# Nanobody replacements against a bacterial cytoplasmic protein

The target is a bacterial cytoplasmic protein, or possibly one domain of it. The site of interest combines its N-terminal loop with neighbouring helices.

Target sequence: MDEFPFDPQLLKELVTTPMPYGKYAGHVIADIPEHYLMWMAREGMPKGKLGQLLGLMYEIRLNGLEPLLKPLR

The binder is a 123-residue nanobody, with binding loops CDR1, CDR2 and CDR3.

Starting sequence: EVQLVESGGGLVQPGRSLTLSCAASGFKLGPYVAGWYRQAPGKQRELVAAIFLSQAGYADSVKGRFTISRDNAKNSIYLQMNSLRPEDTALYYCAKTKDIFQTVLSLSGVGYWGQGTQVTVSS

Predicted starting complex, target first:
């Protein structure tokens, strides 16, 4: 295989997965404020799938990729 | 001016490790799909590894031996190559997609290539 397709389901999960605990419990991950994602990144992301999604959302904000999320909302 | 500059290639013995680096200048690399291709003499250029956001992918021939990573602060991607074999001998190129909306990296979809860095694995 000579190509790498990014899995768009990961982006869909950001706009559909609620935060399970903490100050933003019940908010979808894509709506968590940037300052909270920055704070979590400094303290260390949770392990497992949740940490993967939070890290992904943090990278989207760092790289200005929020427009990729608009059509999925 | 958009530039991708590879470094870290060299001559190593089988079983050894190398780390390749690709530094981007003139733009932020992080929004793009980026990756490593290699070309051995007489062969077609082949995808080795690619990274986009938190997702990485690898050719079957390198899974478990190679790791791609990105450092946004250094505007760079890396390829950690462990347990090198003679068949890994090739010119290694850094590549990225043409724009941020292109989420697939393929030979026809590469927007920019680096100059390449030679890796030679021989006794």
């Amino acid at each position: 295989m000579d190509e790498f397709p990014f899995d768009p389901q990961l982006l869909k999960e950001l706009v559909t997965t609620p935060m399970p605990y903490g100050k933003y419990a019940g908010h979808v991950i894509a709506d968590i404020p940037e300052h909270y994602l920055m704070w979590m990144a400094r303290e260390g992301m949770p392990k497992g799938k949740l940490g993967q999604l939070l890290g992904l959302m943090y990278e989207i904000r760092l790289n200005g990729l929020e427009p990729l999320l608009k059509p999925l909302r | 001016e958009v530039q991708l500059v590879e470094s870290g290639g060299g001559l190593v013995q089988p079983g050894r490790s190398l780390t390749l680096s690709c530094a981007a200048s003139g733009f932020k690399l992080g929004p793009y799909v980026a990756g490593w291709y290699r070309q051995a003499p007489g062969k077609q250029r082949e995808l080795v590894a690619a990274i986009f956001l938190s997702q990485a992918g690898y050719a079957d021939s390198v899974k478990g031996r190679f790791t791609i990573s990105r450092d946004n602060a250094k505007n760079s991607i890396y390829l950690q190559m462990n347990s090198l074999r003679p068949e890994d001998t090739a010119l290694y190129y850094c590549a990225k997609t043409k724009d941020i909306f292109q989420t697939v990296l393929s030979l026809s979809g590469v927007g920019y290539w680096g100059q390449g860095t030679q890796v030679t694995v021989s006794s």

Every structure here is predicted and every outcome inferred from those predictions, with nothing measured. Numbering runs sequentially along each chain and follows no antibody scheme. Each design makes replacements in the template, the best binder so far, and is compared with it.

## The three binding loops

Are V33W, A56I and V104T, one in each loop, worth making?

Result: Probably not, as binding is predicted to fall. Two side chains grow and the third gains a hydroxyl. Neither this design nor the start can be placed reliably on the target, so contacts cannot explain the drop.

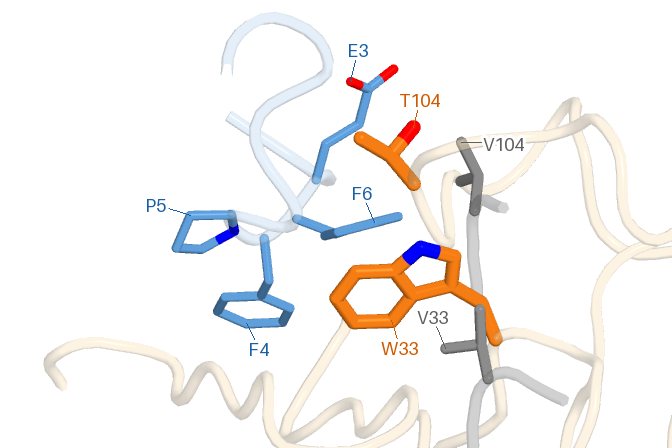
V104T and V33W near target E3, F4, P5 and F6, with old side chains gray, new ones orange and target residues blue. Throughout, dashed lines are the polar contacts of just the one model drawn; a bond that most other predictions lack is treated as absent in the text.

How would L53Y and Q55I change the binder's engagement with the target?

Result: They weaken predicted engagement. CDR2 gains an aromatic ring and trades an amide for a branched hydrocarbon, but its position on the target stays uncertain.

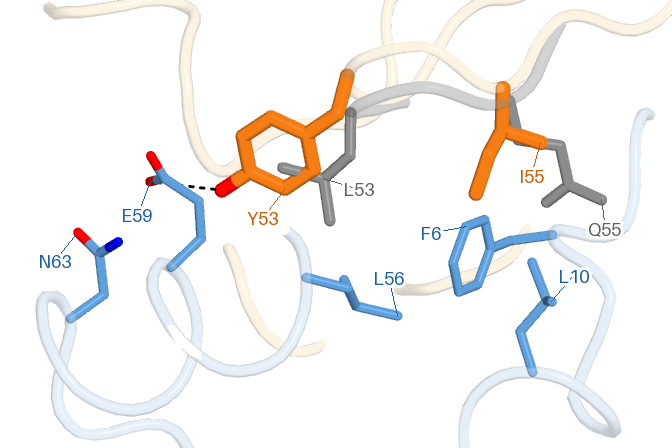
L53Y and Q55I with target F6, L10, L56, E59 and N63, the old binder overlaid on the new pose.

What happens to binding if we go with P31Q, L53Q and A56F?

Result: It is expected to weaken. Polar glutamines replace nonpolar residues in CDR1 and CDR2, and position 56 becomes bulky. With no dependable pose, the cause remains open.

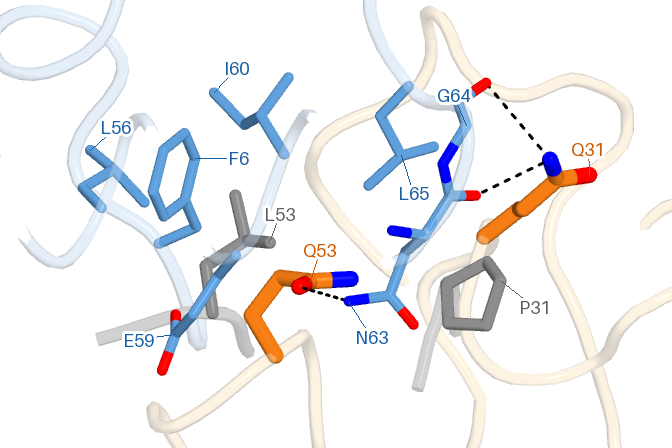
L53Q and P31Q with target F6, L56, E59, I60, N63 and L65.

Are G30N and A50W tolerated without loss of affinity?

Result: No, computed affinity is lost. CDR1 gives up a flexible glycine and CDR2 takes an indole in place of a methyl, again without a trustworthy interface to inspect.

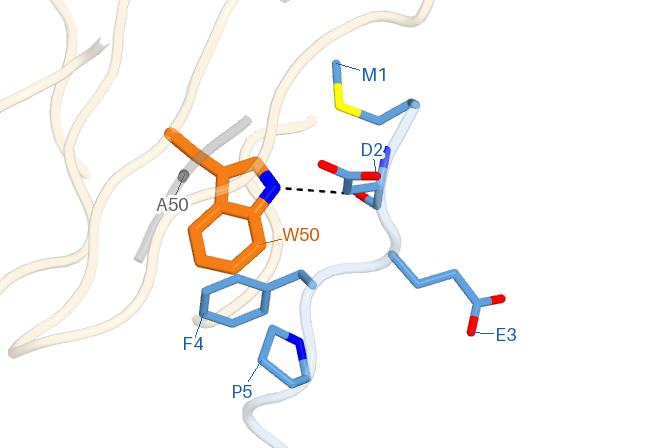
A50W beside target residues M1 through P5.

Up, down or flat: where does binding go after F52I and A56V?

Result: Down, by prediction. Both CDR2 positions now branch close to the backbone, and an aromatic ring is gone. No reliable contacts explain the change, and the start remains the template.

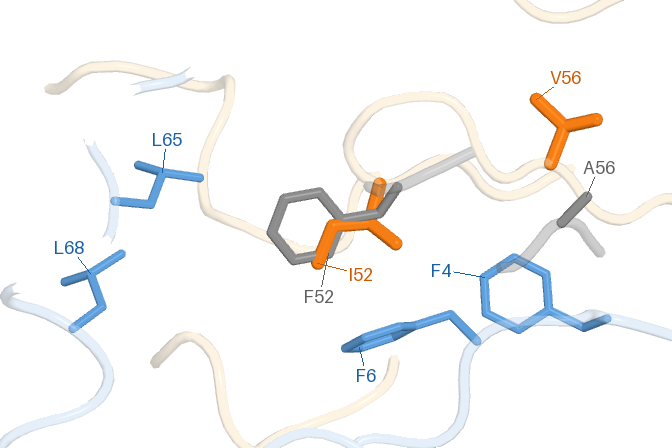
F52I and A56V with target F4, F6, L65 and L68.

## CDR3 and the surfaces it faces

Consider T103L and L105F. Do they raise, lower or preserve binding?

Result: They raise predicted binding, and this design becomes the template. A credible pose appears, in which binder L103 and F105 form backbone-to-backbone hydrogen bonds with target F6 and F4, respectively. CDR3 thus lies along the N-terminal loop, much as neighbouring strands pair. Since these bonds use no side-chain atoms, the replacements probably help indirectly, by favouring a suitable loop shape. Neither can be credited alone.

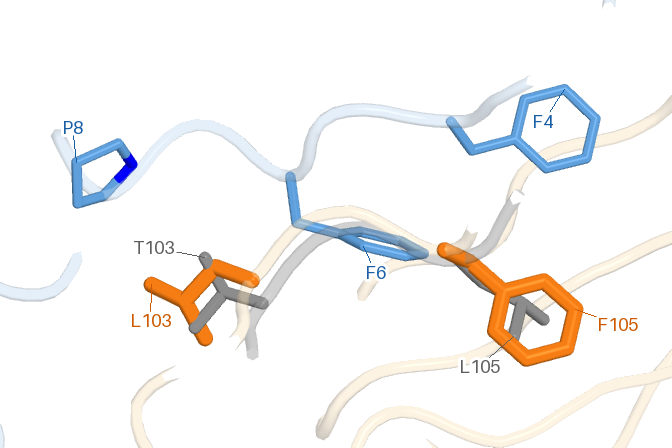
T103L and L105F with target F4, F6 and P8.

Is it worth adding T97N and F101G?

Result: Not for binding, where little change is expected, so the template stays. Binder position 97 makes no lasting contact as either residue. Binder F101 rests against target P67 and L68, and glycine gives that up. Binder I100 also leaves target L65, while binder L103 gains target P8, which may offset the losses.

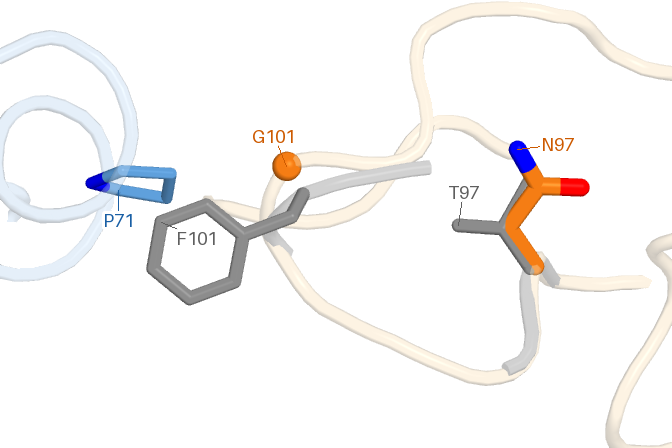
F101G and T97N with target P71, the old binder overlaid on the new pose.

## CDR2 between the target's loop and helices

What would A56P and G57N do to engagement?

Result: They strengthen it in the model, and both enter the template. Binder position 56 only grazes target F6, before and after. Binder G57 hardly reaches target F4 and F6, whereas N57 lies against both rings and hydrogen bonds to the backbone of target P5. A small amide seems well suited to a backbone group flanked by aromatics, although proline may also help by stiffening CDR2. On the helical side, binder L53 and framework N72 gain contacts with target N63, and the backbone of binder S54 bonds to target E59.

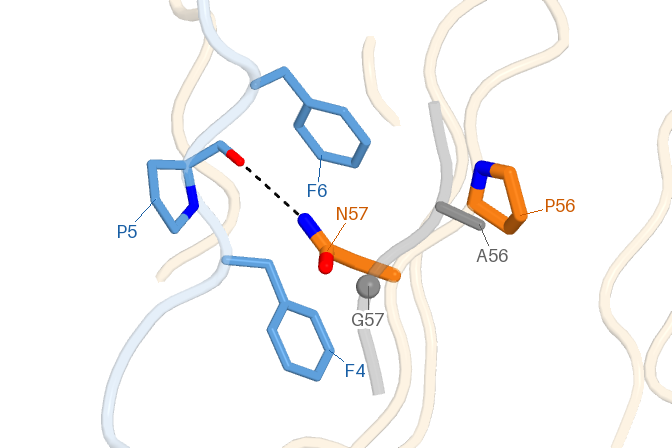
G57N and A56P with target F4, P5 and F6.

What becomes of binding with L53V and Y58L?

Result: It is predicted to get weaker. Binder L53 sits against target E59, N63 and L65, while the shorter valine only brushes target L56 and L68. Binder position 58 skims target F4 either way. Binder L103 gains target P8, but binder A50 and F52 lose target F4 and L65, respectively, and the backbone bond from binder S54 to target E59 goes. Shorter reach at 53 is a plausible cause, though it is not isolated.

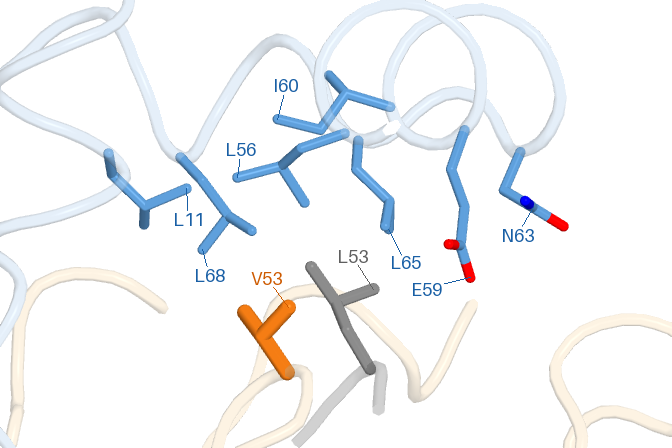
L53V among target L11, L56, E59, N63, L65 and L68.

Can the binder take P31N, F52V and S54Y without losing affinity?

Result: No, predicted affinity falls sharply, and no reliable pose remains. In the template, binder P31 meets target N63 and L65, binder F52 bridges target F6 and L65, and binder S54 hydrogen bonds to target E59. Shrinking the aromatic bridge while altering both other contacts may disturb too much at once.

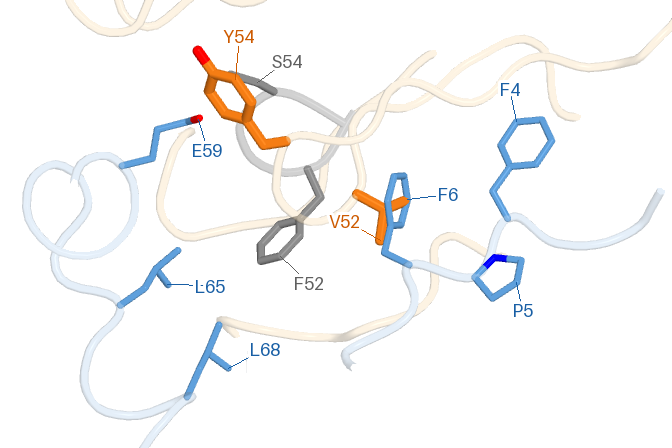
S54Y and F52V with target F4, F6, E59, L65 and L68, the variant overlaid on the template's pose.

## Around target F4 and F6

Is binding up, down or flat after F52M and L103I?

Result: Far down in the prediction, with the binder's placement now uncertain. Flexible methionine replaces the ring between target F6 and L65. Isoleucine moves a branch next to the binder backbone that bonds to target F6. The starting threonine at 103 branches there too, hinting that this shape fits poorly, but either replacement could be responsible.

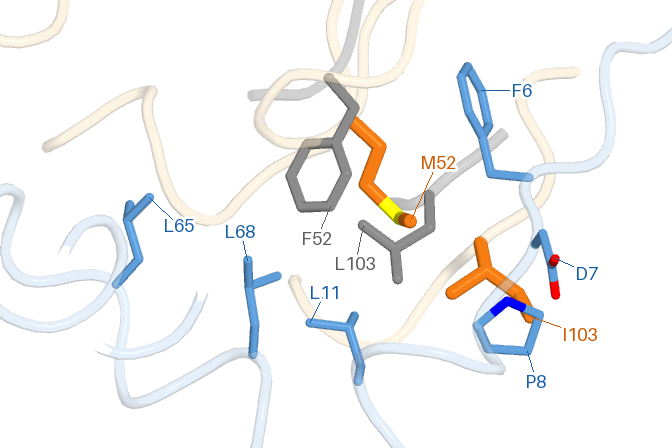
L103I and F52M with target F6, D7, P8, L11, L65 and L68.

Take A50F and S106Y. Is binding raised, lowered or preserved?

Result: Predicted binding is greatly lowered. In the template, binder A50 fits against target F4 and F6, and binder S106 against target E3. With rings at both positions, no dependable pose emerges. Crowding is a reasonable inference, since small side chains already reach the target.

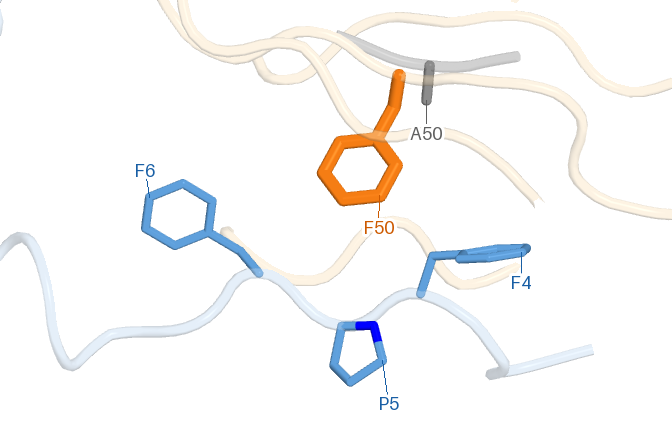
A50F beside target F4, P5 and F6.

Would P56V and L103F be worthwhile?

Result: Probably not, because a drop in binding is predicted. Binder position 56 still only grazes target F6. Binder F103 keeps the backbone bond to target F6 and adds packing against it and target P8. Elsewhere, binder F52 and L53 gain target L11 but lose target L65 and E59, respectively, and binder A50 loses target F4. The local gain may come at the expense of the wider fit.

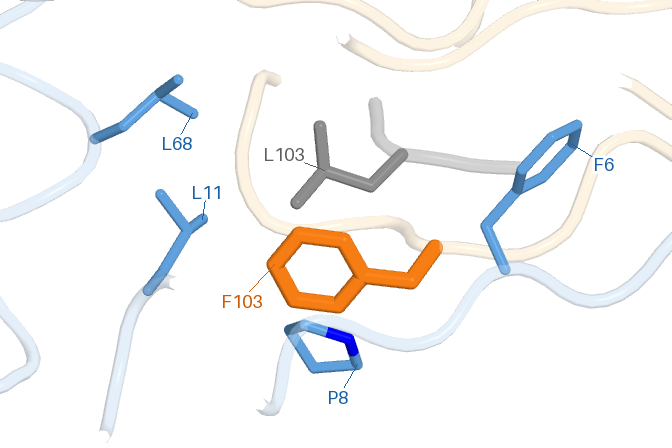
L103F with target F6, P8, L11 and L68.

## The helical face

How does engagement respond to F52H and S54H?

Result: Modelled engagement strengthens, and both histidines join the template. Binder H52 keeps target F6 but loses target L65. Binder H54 lies against target Q52, giving up serine's hydrogen bonds to target E59. The binder appears to shift: its K28 now meets target E59 and L62 and makes a backbone hydrogen bond to target N63, while its L53 leaves target E59 and N63. The benefit may come from this rearrangement more than from either histidine's own contacts.

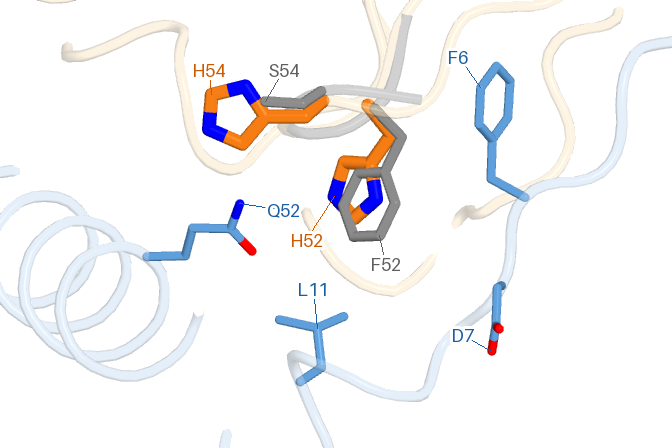
F52H and S54H with target F6, D7, L11 and Q52, the old binder overlaid on the new pose.

What happens if we go with P31L, H52F and F101L?

Result: Predicted binding improves greatly, making this the template. Binder P31 lies on target L56, E59 and I60, whereas L31 covers target L65 and P67. The restored binder F52 reaches target L11 as well as F6. Binder F101 touches target L11, L68, L69 and L72, while L101 settles on target P71 and L72.

Binder K28 loses its helix contacts, but binder L53 gains target L11 and binder H54 now hydrogen bonds to target E59. Nonpolar side chains on nonpolar patches, with a polar partner for the glutamate, plausibly explain the gain, though the three replacements cannot be separated.

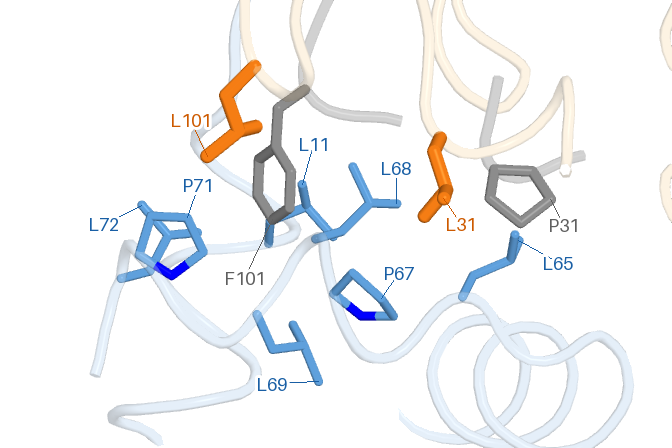
F101L and P31L with target L11, L65, P67, L68, P71 and L72.

Are H54L, P56T and L101G tolerated with affinity intact?

Result: No, affinity is expected to fall. Binder L54 cannot make histidine's hydrogen bond to target E59 and finds no steady partner. Binder G101 gives up target P71 and L72, and binder T56 stays marginal to target F6. New contacts from binder L31 and F52 to target L68 apparently do not compensate. Glycine at 101 is tolerated in an earlier design, which casts suspicion on position 54, although the template differs.

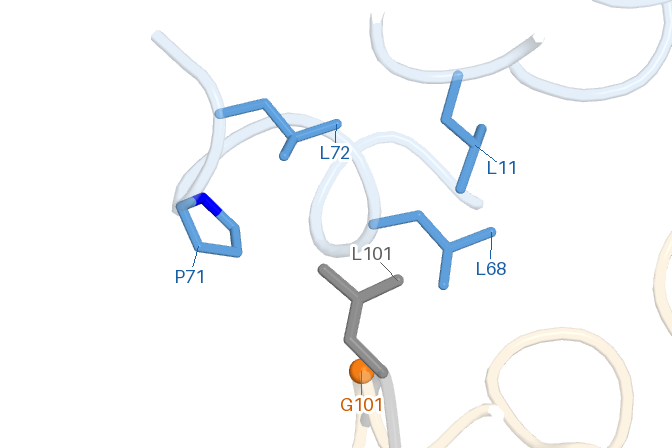
L101G with target L11, L68, P71 and L72.

## The whole interface

The best design carries P31L, S54H, A56P, G57N, F101L, T103L and L105F, with F52 as at the start. It has a confidently modelled interface and is predicted to bind far better than the starting nanobody.

Final sequence: EVQLVESGGGLVQPGRSLTLSCAASGFKLGLYVAGWYRQAPGKQRELVAAIFLHQPNYADSVKGRFTISRDNAKNSIYLQMNSLRPEDTALYYCAKTKDILQLVFSLSGVGYWGQGTQVTVSS

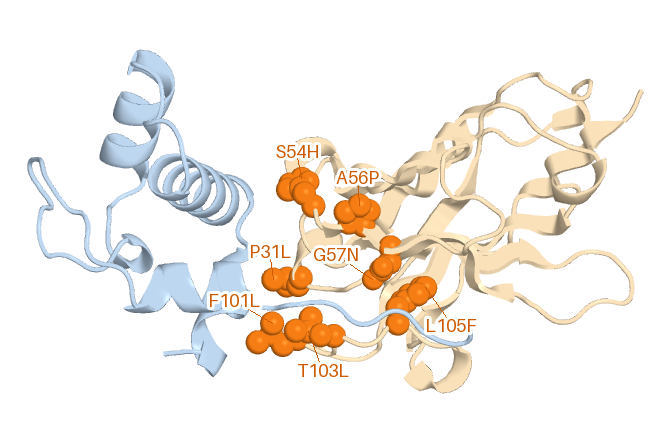
The final complex, with the target pale blue, the binder pale orange and side chains that differ from the start as orange spheres.

What, then, does this target want? Along its N-terminal loop, the predictions favour backbone pairing from binder L103 and F105. They also favour surrounding target F4 and F6 with a small residue at binder position 50, phenylalanine at 52 and an asparagine at 57 that reaches the target backbone. On the helices, they favour leucines at binder positions 31, 53 and 101 for the nonpolar patches, and a hydrogen-bonding residue such as histidine at 54 for target E59.

Because the replacements come in groups, the warnings are tentative. The predictions disfavour designs with large rings at binder positions 50 or 106, a non-aromatic residue at 52, a shorter or more polar one at 53, leucine or tyrosine at 54, or a side chain that branches beside the backbone at 103.